# Pairing with an Exposed Strand: Lessons from a Minibinder for a Leucine-Rich Repeat Protein

The target is the U2A'/phosphoprotein 32 family A C-terminal domain-containing protein from Opisthokonta, a leucine-rich repeat protein. Its binding site poses a mixed problem. Greasy side chains sit beside acidic ones, basic residues line one edge, and loop asparagines offer polar groups that need suitable partners. A strand of the target also has backbone groups open to pairing. A binder must cover the greasy parts, match the charges and keep its own backbone in register.

Structures and outcomes alike are computed here, so every statement about binding is a prediction and not a measurement.

Target sequence: MLESLEGIEENPKLRVLDISNNKVSSLKGLGGLKELEEVWASYNLIADFGDVEKELKDKENLNTVYFEGNPLQLRGPALYRNKVRLALPQVKQIDATFVRV

Starting design, an 82-residue minibinder: QLPLARIRIRFDGFEIVIVLPNGLFDGGVIRIVREFRRALREAARREPDPAARRRRFRRARQEFREDLQSHSRAARRARRLR

Folding the sequences together gives this model.
Amino acid sequence: MLESLEGIEENPKLRVLDISNNKVSSLKGLGGLKELEEVWASYNLIADFGDVEKELKDKENLNTVYFEGNPLQLRGPALYRNKVRLALPQVKQIDATFVRV
Amino acid sequence: QLPLARIRIRFDGFEIVIVLPNGLFDGGVIRIVREFRRALREAARREPDPAARRRRFRRARQEFREDLQSHSRAARRARRLR
């Protein structure tokens, strides 16, 4: 299973990254992917909203994220969606549910 | 070190990368990727208006996402029940 995103930055035209069902705990390595639109990271080991914000907030084209099944969601399901919205105000869909205005 | 499958889809100047455990890489995934590639080529060929073509690409990508996630969920369930 994938544990690190090293090397992924070699794809500057990357618009969709699907790493669902792996063992990723850090989003380090996405910093140079300026065209990124979707990150599908369901069922990984991502636990830190600070990491999410640090690596993804500057992705101006990012509109869709999946973090369902990560410690982010499992440790605090009631606040999970709001915390993702605060970290990533540009996204329009979190998991299978669109963000309501 | 567990083996991984990496699928790269390059089309019209953009790229999609999928990284999944080999245990989830099967004939269903191959079919879903093939259908997605076909949908992209059909949209590019049949839709001359750039804005409408981009909407078709986004719809095809959404359907691909839903199909792949549904397939992956079913494959995970089958492994737990074996």

The binder's second strand, residues 14 to 19, runs along target residues Leu14 to Asp18. Its second helix lies across target residues Glu37, Glu38, Trp40 and Tyr66. Each trial below changes the best design so far, called the incumbent.

## Trial 1: Glu15Arg + Arg65Gln

Glu15 sits on the binder's second strand and Arg65 on its second helix. Changing both is predicted to be severely damaging, so the starting design remains the incumbent. Before the change, Glu15 lies against the target's Asn11 and Leu14 and pairs through its backbone with Arg15, while Arg65 forms a salt bridge with Glu38 and covers Trp40 and Tyr66. The model no longer places the mutant reliably, so its new contacts cannot be read. A likely factor is charge: Glu15 becomes basic near a basic stretch of target, and Arg65 loses its charge opposite Glu38. The trial cannot divide the blame.

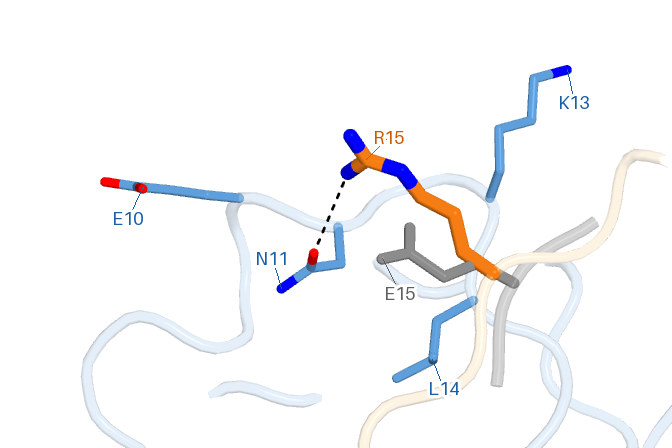
Glu15Arg in close-up, with the old side chain gray, the new one orange and the target's Glu10, Asn11, Lys13 and Leu14 blue. Dashes in these pictures mark polar contacts in a single prediction; the discussion ignores those that don't recur across predictions.

## Trial 2: Glu15Pro + Val19Pro

Two prolines go into the second strand, one near each end. The modelled interface deteriorates sharply, and the incumbent stays. Both original residues pair with the target through their backbones, Glu15 with Arg15 and Val19 with Asp18 and Asn22; Val19 also touches Leu2. No dependable placement survives the double change. Proline is a poor strand residue and lacks the backbone NH that pairing often uses, which probably contributes, though the two positions are not separated here.

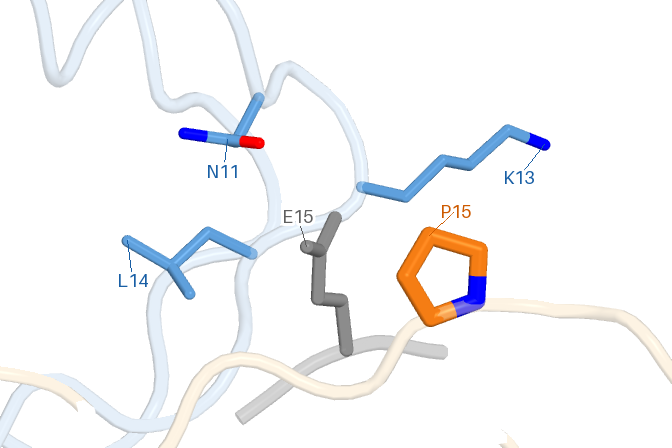
Glu15Pro laid onto the earlier design's pose, near the target's Asn11, Lys13 and Leu14.

## Trial 3: Leu4Gln + Val17Glu + Gln69Glu

This trial makes a loop residue, a strand residue and a helix residue more polar or more acidic. The triple mutant underperforms the incumbent in silico and is not carried forward. Leu4 covers the target's Met1 and Leu2, Val17 sits against Leu14 and Leu17 while pairing with Val16 and Asp18, and Gln69 rests on Tyr66. The mutant's position is too uncertain to show what replaces these contacts. Placing a charged glutamate among leucines is a plausible cost, but the trial does not isolate it.

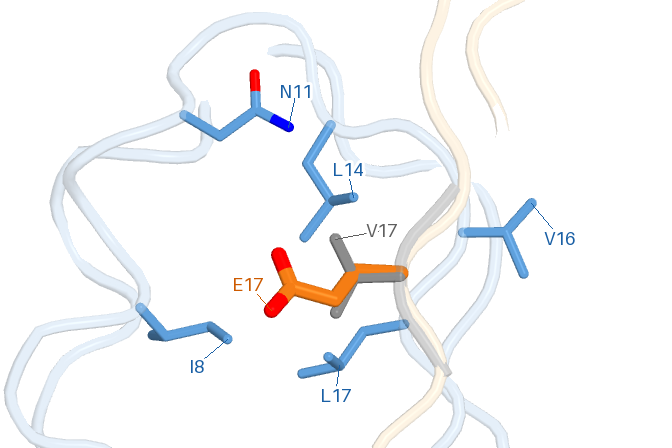
Val17Glu in close-up, with the target's Ile8, Asn11, Leu14, Val16 and Leu17.

## Trial 4: Val19Ile

At the far end of the second strand, valine becomes isoleucine, one carbon larger. The predicted gain is large, and Val19Ile joins the incumbent. The listed contacts do not change: the side chain still meets the target's Leu2, and the backbone still pairs with Asp18 and bonds to Asn22. The extra carbon may fill space beside Leu2 a little better, but the contacts alone do not explain so large an effect.

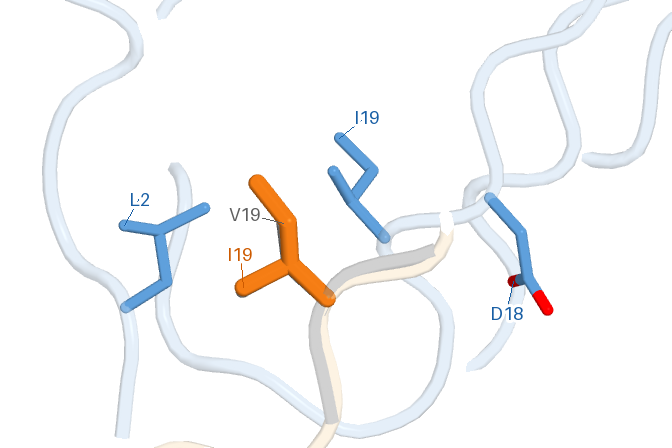
Val19Ile in close-up, with the target's Leu2, Asp18 and Ile19.

## Trial 5: Arg65Phe

The helix residue Arg65 becomes a large, uncharged aromatic. Predicted affinity is much lower, and the incumbent is kept. Phenylalanine finds greasy company, touching the target's Val16, Asp18 and Trp40, but it gives up the salt bridge with Glu38 and the contact with Tyr66. The likely lesson is that added greasy contact does not repay the loss of a positive charge facing an acidic residue.

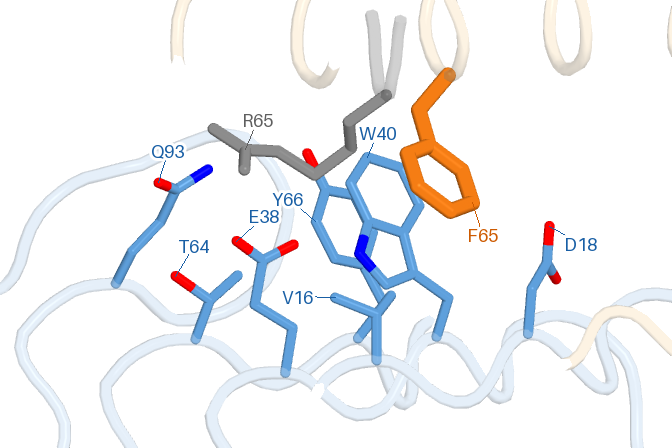
Arg65Phe in close-up, with the target's Val16, Asp18, Glu38, Trp40, Thr64, Tyr66 and Gln93.

## Trial 6: Val17Leu

In the middle of the second strand, valine becomes the longer leucine. The mutation outperforms the incumbent in silico and is carried forward with Val19Ile. Leu17 keeps its predecessor's contacts with the target's Leu14 and Leu17 and its backbone pairing with Val16 and Asp18. Nearby, Glu15 loses a backbone hydrogen bond with Lys13. A larger greasy side chain plausibly suits this leucine-lined spot, enough to outweigh that loss.

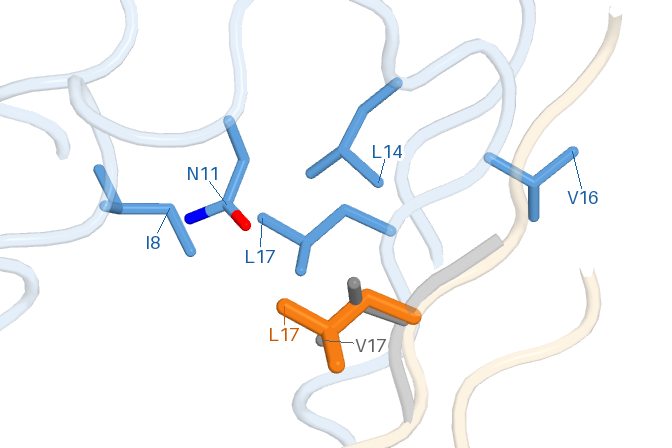
Val17Leu in close-up, with the target's Ile8, Asn11, Leu14, Val16 and Leu17.

## Trial 7: Gln1Ser

The first residue, in a loop, is shortened from glutamine to serine. The mutation is predicted to be tolerated, with essentially no change, and the incumbent stands. Neither side chain has a lasting contact with the target, which fits the neutral result.

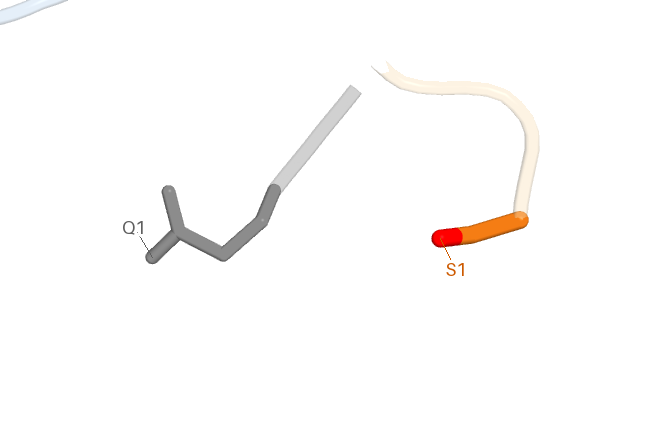
Gln1Ser, with the old binder laid onto the new pose; no target residue is close enough to be drawn.

## Trial 8: Leu24Ile + Arg79Tyr

Leu24 lies in a loop and Arg79 near the end of the second helix. Together the mutations bring a predicted loss, so neither is kept. Leu24 rests against the target's Asn21, while Arg79 only grazes Met1; both contacts disappear. Isoleucine is as greasy as leucine but branches differently, so shape may matter at position 24. The pair does not show which change costs more.

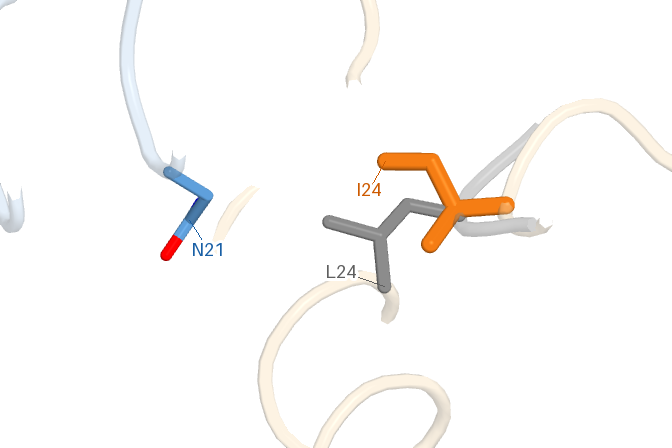
Leu24Ile in close-up, with the target's Asn21.

## Trial 9: Arg8Leu + Pro21Ala

Arg8 is on the first strand and Pro21 in the loop after the second. Changing both proves highly damaging in the model, and the incumbent remains. Arg8 gives up a hydrogen bond to the target's Asn11, leaving a leucine that merely brushes Asn11 and Leu14. The smaller Ala21 keeps only slight contact with Met1, Asn21 and Asn22, where proline sits firmly. A new contact between Glu15 and Lys13 does not compensate. Lost polarity at one site and lost bulk at the other may both contribute.

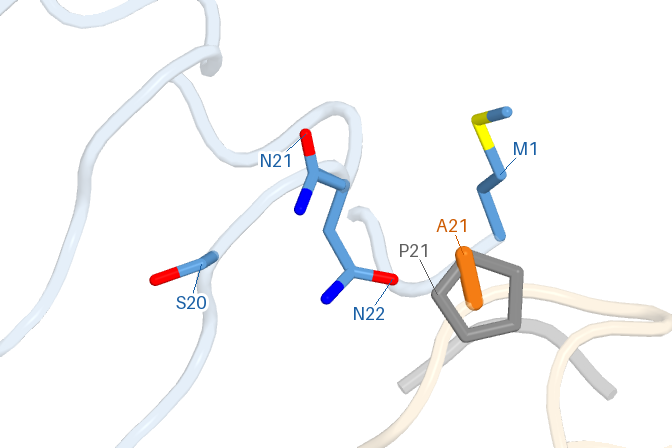
Pro21Ala in close-up, with the target's Met1, Ser20, Asn21 and Asn22.

## Trial 10: Gln69Phe

On the second helix, a polar glutamine becomes a greasy phenylalanine. The predicted result is level with the incumbent, which is retained. Gln69 hydrogen-bonds to the target's Ser20 and Ser42 and touches Tyr66; Phe69 has no lasting contact. Meanwhile the neighboring Arg65 gains a hydrogen bond to Tyr66, which may offset part of the loss.

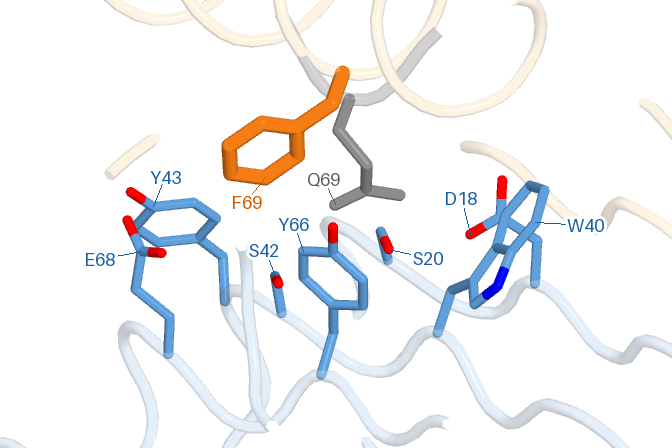
Gln69Phe in close-up, with the target's Asp18, Ser20, Trp40, Ser42, Tyr43, Tyr66 and Glu68.

## Trial 11: Glu15Ile + Phe64Trp

Glu15 on the strand becomes greasy, and Phe64 on the second helix becomes a larger aromatic. The modelled interface deteriorates badly; both mutations are dropped. In the incumbent, Glu15 touches the target's Leu14 and pairs with Arg15 and Val16 through its backbone, while Phe64 covers Trp40. The modelled placement of the mutant cannot be trusted, so its contacts say little. Isoleucine suits a strand but cannot offer a negative charge to the basic residues nearby, one possible reason; the larger tryptophan may also fit poorly.

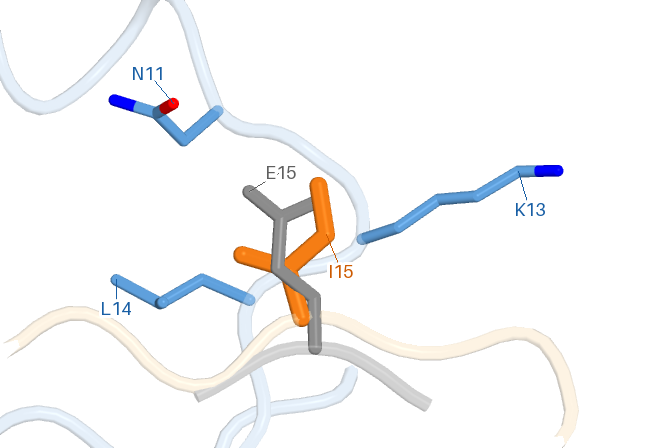
Glu15Ile in close-up, with the target's Asn11, Lys13 and Leu14.

## Trial 12: Gln62Arg

This helix mutation swaps a neutral polar residue for a longer, positively charged one. Predicted affinity is practically unchanged, and the incumbent continues. Gln62 has only a glancing contact with the target's Phe98, and Arg62 has none that lasts. With so little at stake at the start, a neutral outcome is unsurprising.

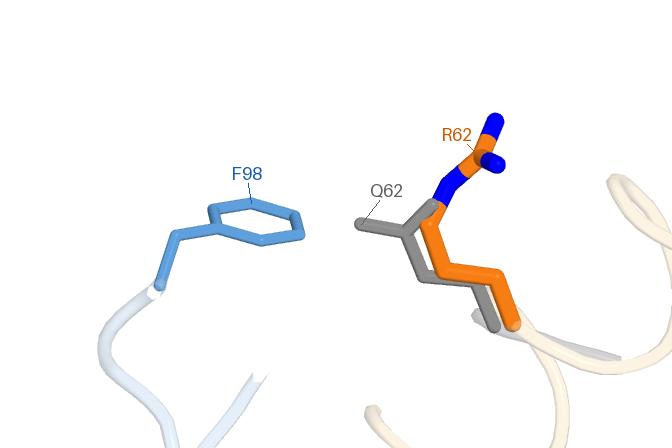
Gln62Arg in close-up, with the target's Phe98.

## Trial 13: Arg79Lys

Near the end of the second helix, one positively charged residue replaces another. The change is predicted to be tolerated, giving no clear advantage, so Arg79 stays. Its faint contact with the target's Met1 vanishes with lysine. That contact therefore appears to matter little, although this does not settle how tyrosine behaves at the same position.

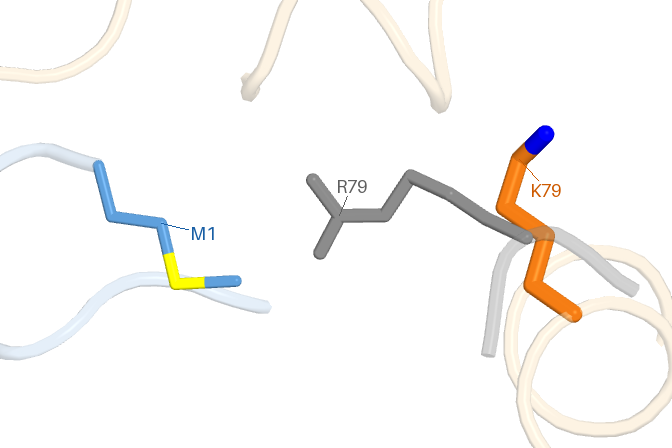
Arg79Lys in close-up, with the target's Met1.

## Trial 14: Leu4Arg + Leu17His + Arg61Met

Two greasy residues become polar, and a basic helix residue becomes greasy. In silico the combination falls far short of the incumbent and is rejected. It disturbs Leu4 against the target's Met1 and Leu2, Leu17 against Leu14 and Leu17, and Arg61, which touches Val16 and forms salt bridges with Glu37 and Glu38. The mutant has no trustworthy position in the model. Each swap seems chemically mismatched to its surroundings, but their separate costs remain unknown.

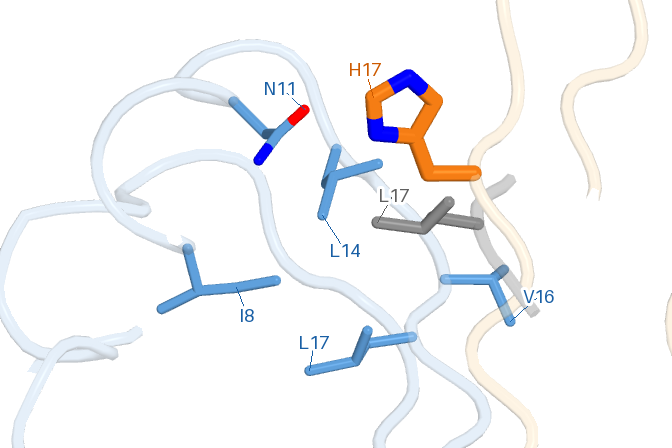
Leu17His laid onto the earlier design's pose, with the target's Ile8, Asn11, Leu14, Val16 and Leu17.

## Trial 15: Glu15Pro

Here proline replaces Glu15 alone. The predicted loss is again large, and the incumbent is unchanged. Yet Pro15 is modelled touching the target's Lys13, Leu14 and Arg15, with backbone pairing to Arg15 and Val16 still listed. Phe14 gains contact with Val16, while Arg61 loses it. These contacts do not account for the size of the drop. Losing a negative charge beside Lys13 and Arg15 is one plausible contributor.

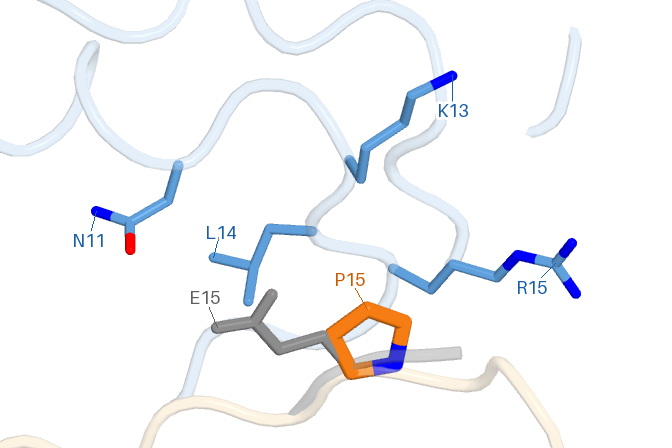
Glu15Pro in close-up, with the target's Asn11, Lys13, Leu14 and Arg15.

## Trial 16: Gln1Ser + Arg6Gln + Phe14Gln

The three mutations fall in the first loop, the first strand and the start of the second strand. Together they are predicted to be advantageous, and all three enter the incumbent. Residues 1 and 6 have no lasting target contact before or after. Gln14 still lies against the target's Arg15, as Phe14 does. A polar side chain may suit that charged neighbor, but the gain belongs to the set; Gln1Ser alone is neutral in the earlier background.

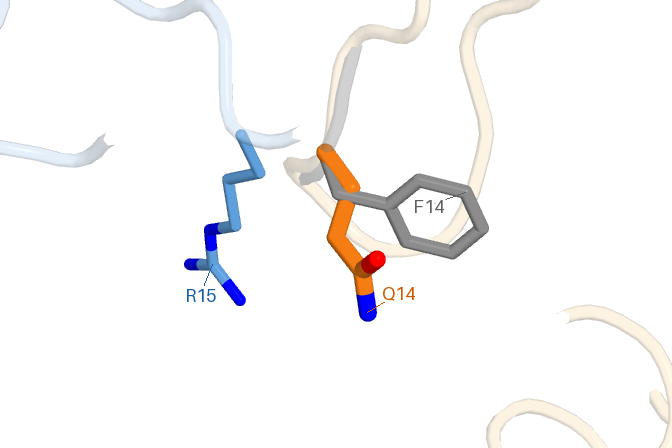
Phe14Gln in close-up, with the target's Arg15.

## Trial 17: Arg65Asp

The second helix's Arg65 is now reversed in charge and shortened. Predicted affinity falls steeply, so the arginine stays. It contacts the target's Glu38, Trp40, Thr64 and Tyr66, with a salt bridge to Glu38 and a hydrogen bond to Gln93. The aspartate version has no settled placement. Setting a negative charge where Glu38 waits probably creates repulsion in place of attraction.

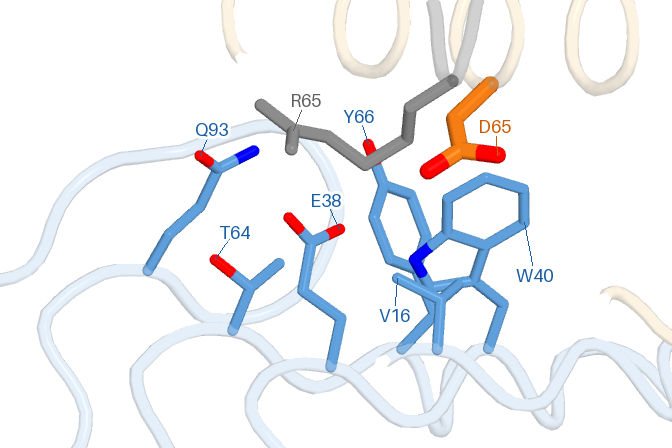
Arg65Asp laid onto the earlier design's pose, with the target's Val16, Glu38, Trp40, Thr64, Tyr66 and Gln93.

## Trial 18: Arg54Glu + Arg76Leu

Both mutations remove positive charge from the second helix, one adding an acid and the other a greasy side chain. The modelled interface improves, and the pair is carried forward. Glu54 gains a salt bridge with the target's Arg15, though it also sits near the like-charged Glu37. Leu76 rests on Asn21, replacing Arg76's hydrogen bond to Asn21 and contact with Tyr43. Elsewhere, Glu15 gains contact with Lys13, while Arg65 loses its salt bridge with Glu38. The new charge match at Arg15 may help, but the two mutations are not separated.

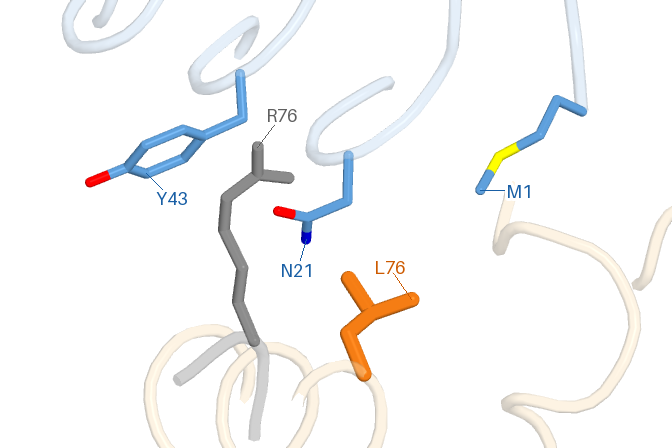
Arg76Leu in close-up, with the target's Met1, Asn21 and Tyr43.

## The best design

The overall best is the incumbent after this trial. It combines Gln1Ser, Arg6Gln, Phe14Gln, Val17Leu, Val19Ile, Arg54Glu and Arg76Leu, and its modelled interface is far better than the starting design's.

Final design: SLPLAQIRIRFDGQEILIILPNGLFDGGVIRIVREFRRALREAARREPDPAARERRFRRARQEFREDLQSHSRAALRARRLR

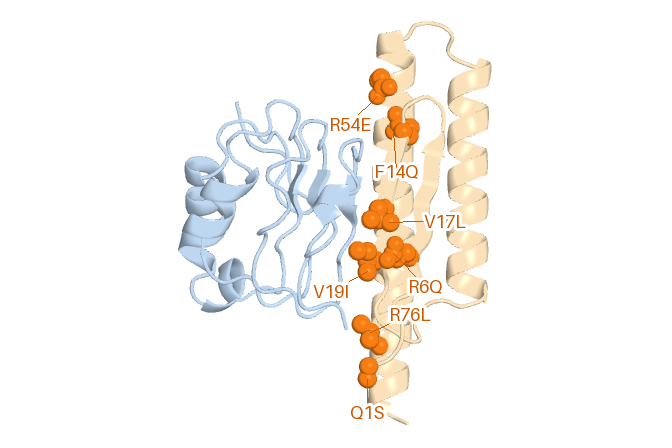
The whole final complex, with the target pale blue, the binder pale orange and the side chains that differ from the start shown as orange spheres.

## What this target wants from a binder

The predictions favor a second strand that pairs closely with target residues Arg15 to Asp18. Within it, position 17 favors a greasy side chain, with leucine ahead of valine; the polar replacements there fail only in combinations. Position 19 favors isoleucine over valine, beside the target's Leu2. Position 15 favors glutamate: proline alone is badly damaging, and arginine and isoleucine appear only in losing combinations. A negative charge near Lys13 and Arg15 is a reasonable explanation.

On the second helix, position 65 favors arginine, which can reach Glu38, Trp40 and Tyr66. Phenylalanine and aspartate each fail there alone, so neither greasy bulk nor a negative charge is an adequate substitute. Arg61 also faces acidic residues and looks worth keeping, although it is tested only alongside other changes. Glu54 and Leu76 are favored as a pair, as is Gln14 within its group of three.

Around the rim, Leu4 covers Met1 and Leu2, while Pro21 touches Met1 and Asn21. Keeping both is prudent, but neither is tested alone. Position 69 is more forgiving, accepting phenylalanine without a clear change, and positions 1, 62 and 79 tolerate the single swaps tried.

The mutations to avoid are proline at position 15, loss of positive charge at position 65, and, more tentatively, polar groups at position 17. The predictions favor small improvements in greasy fit along the strand, with charges on the helix matched to the target residues they face.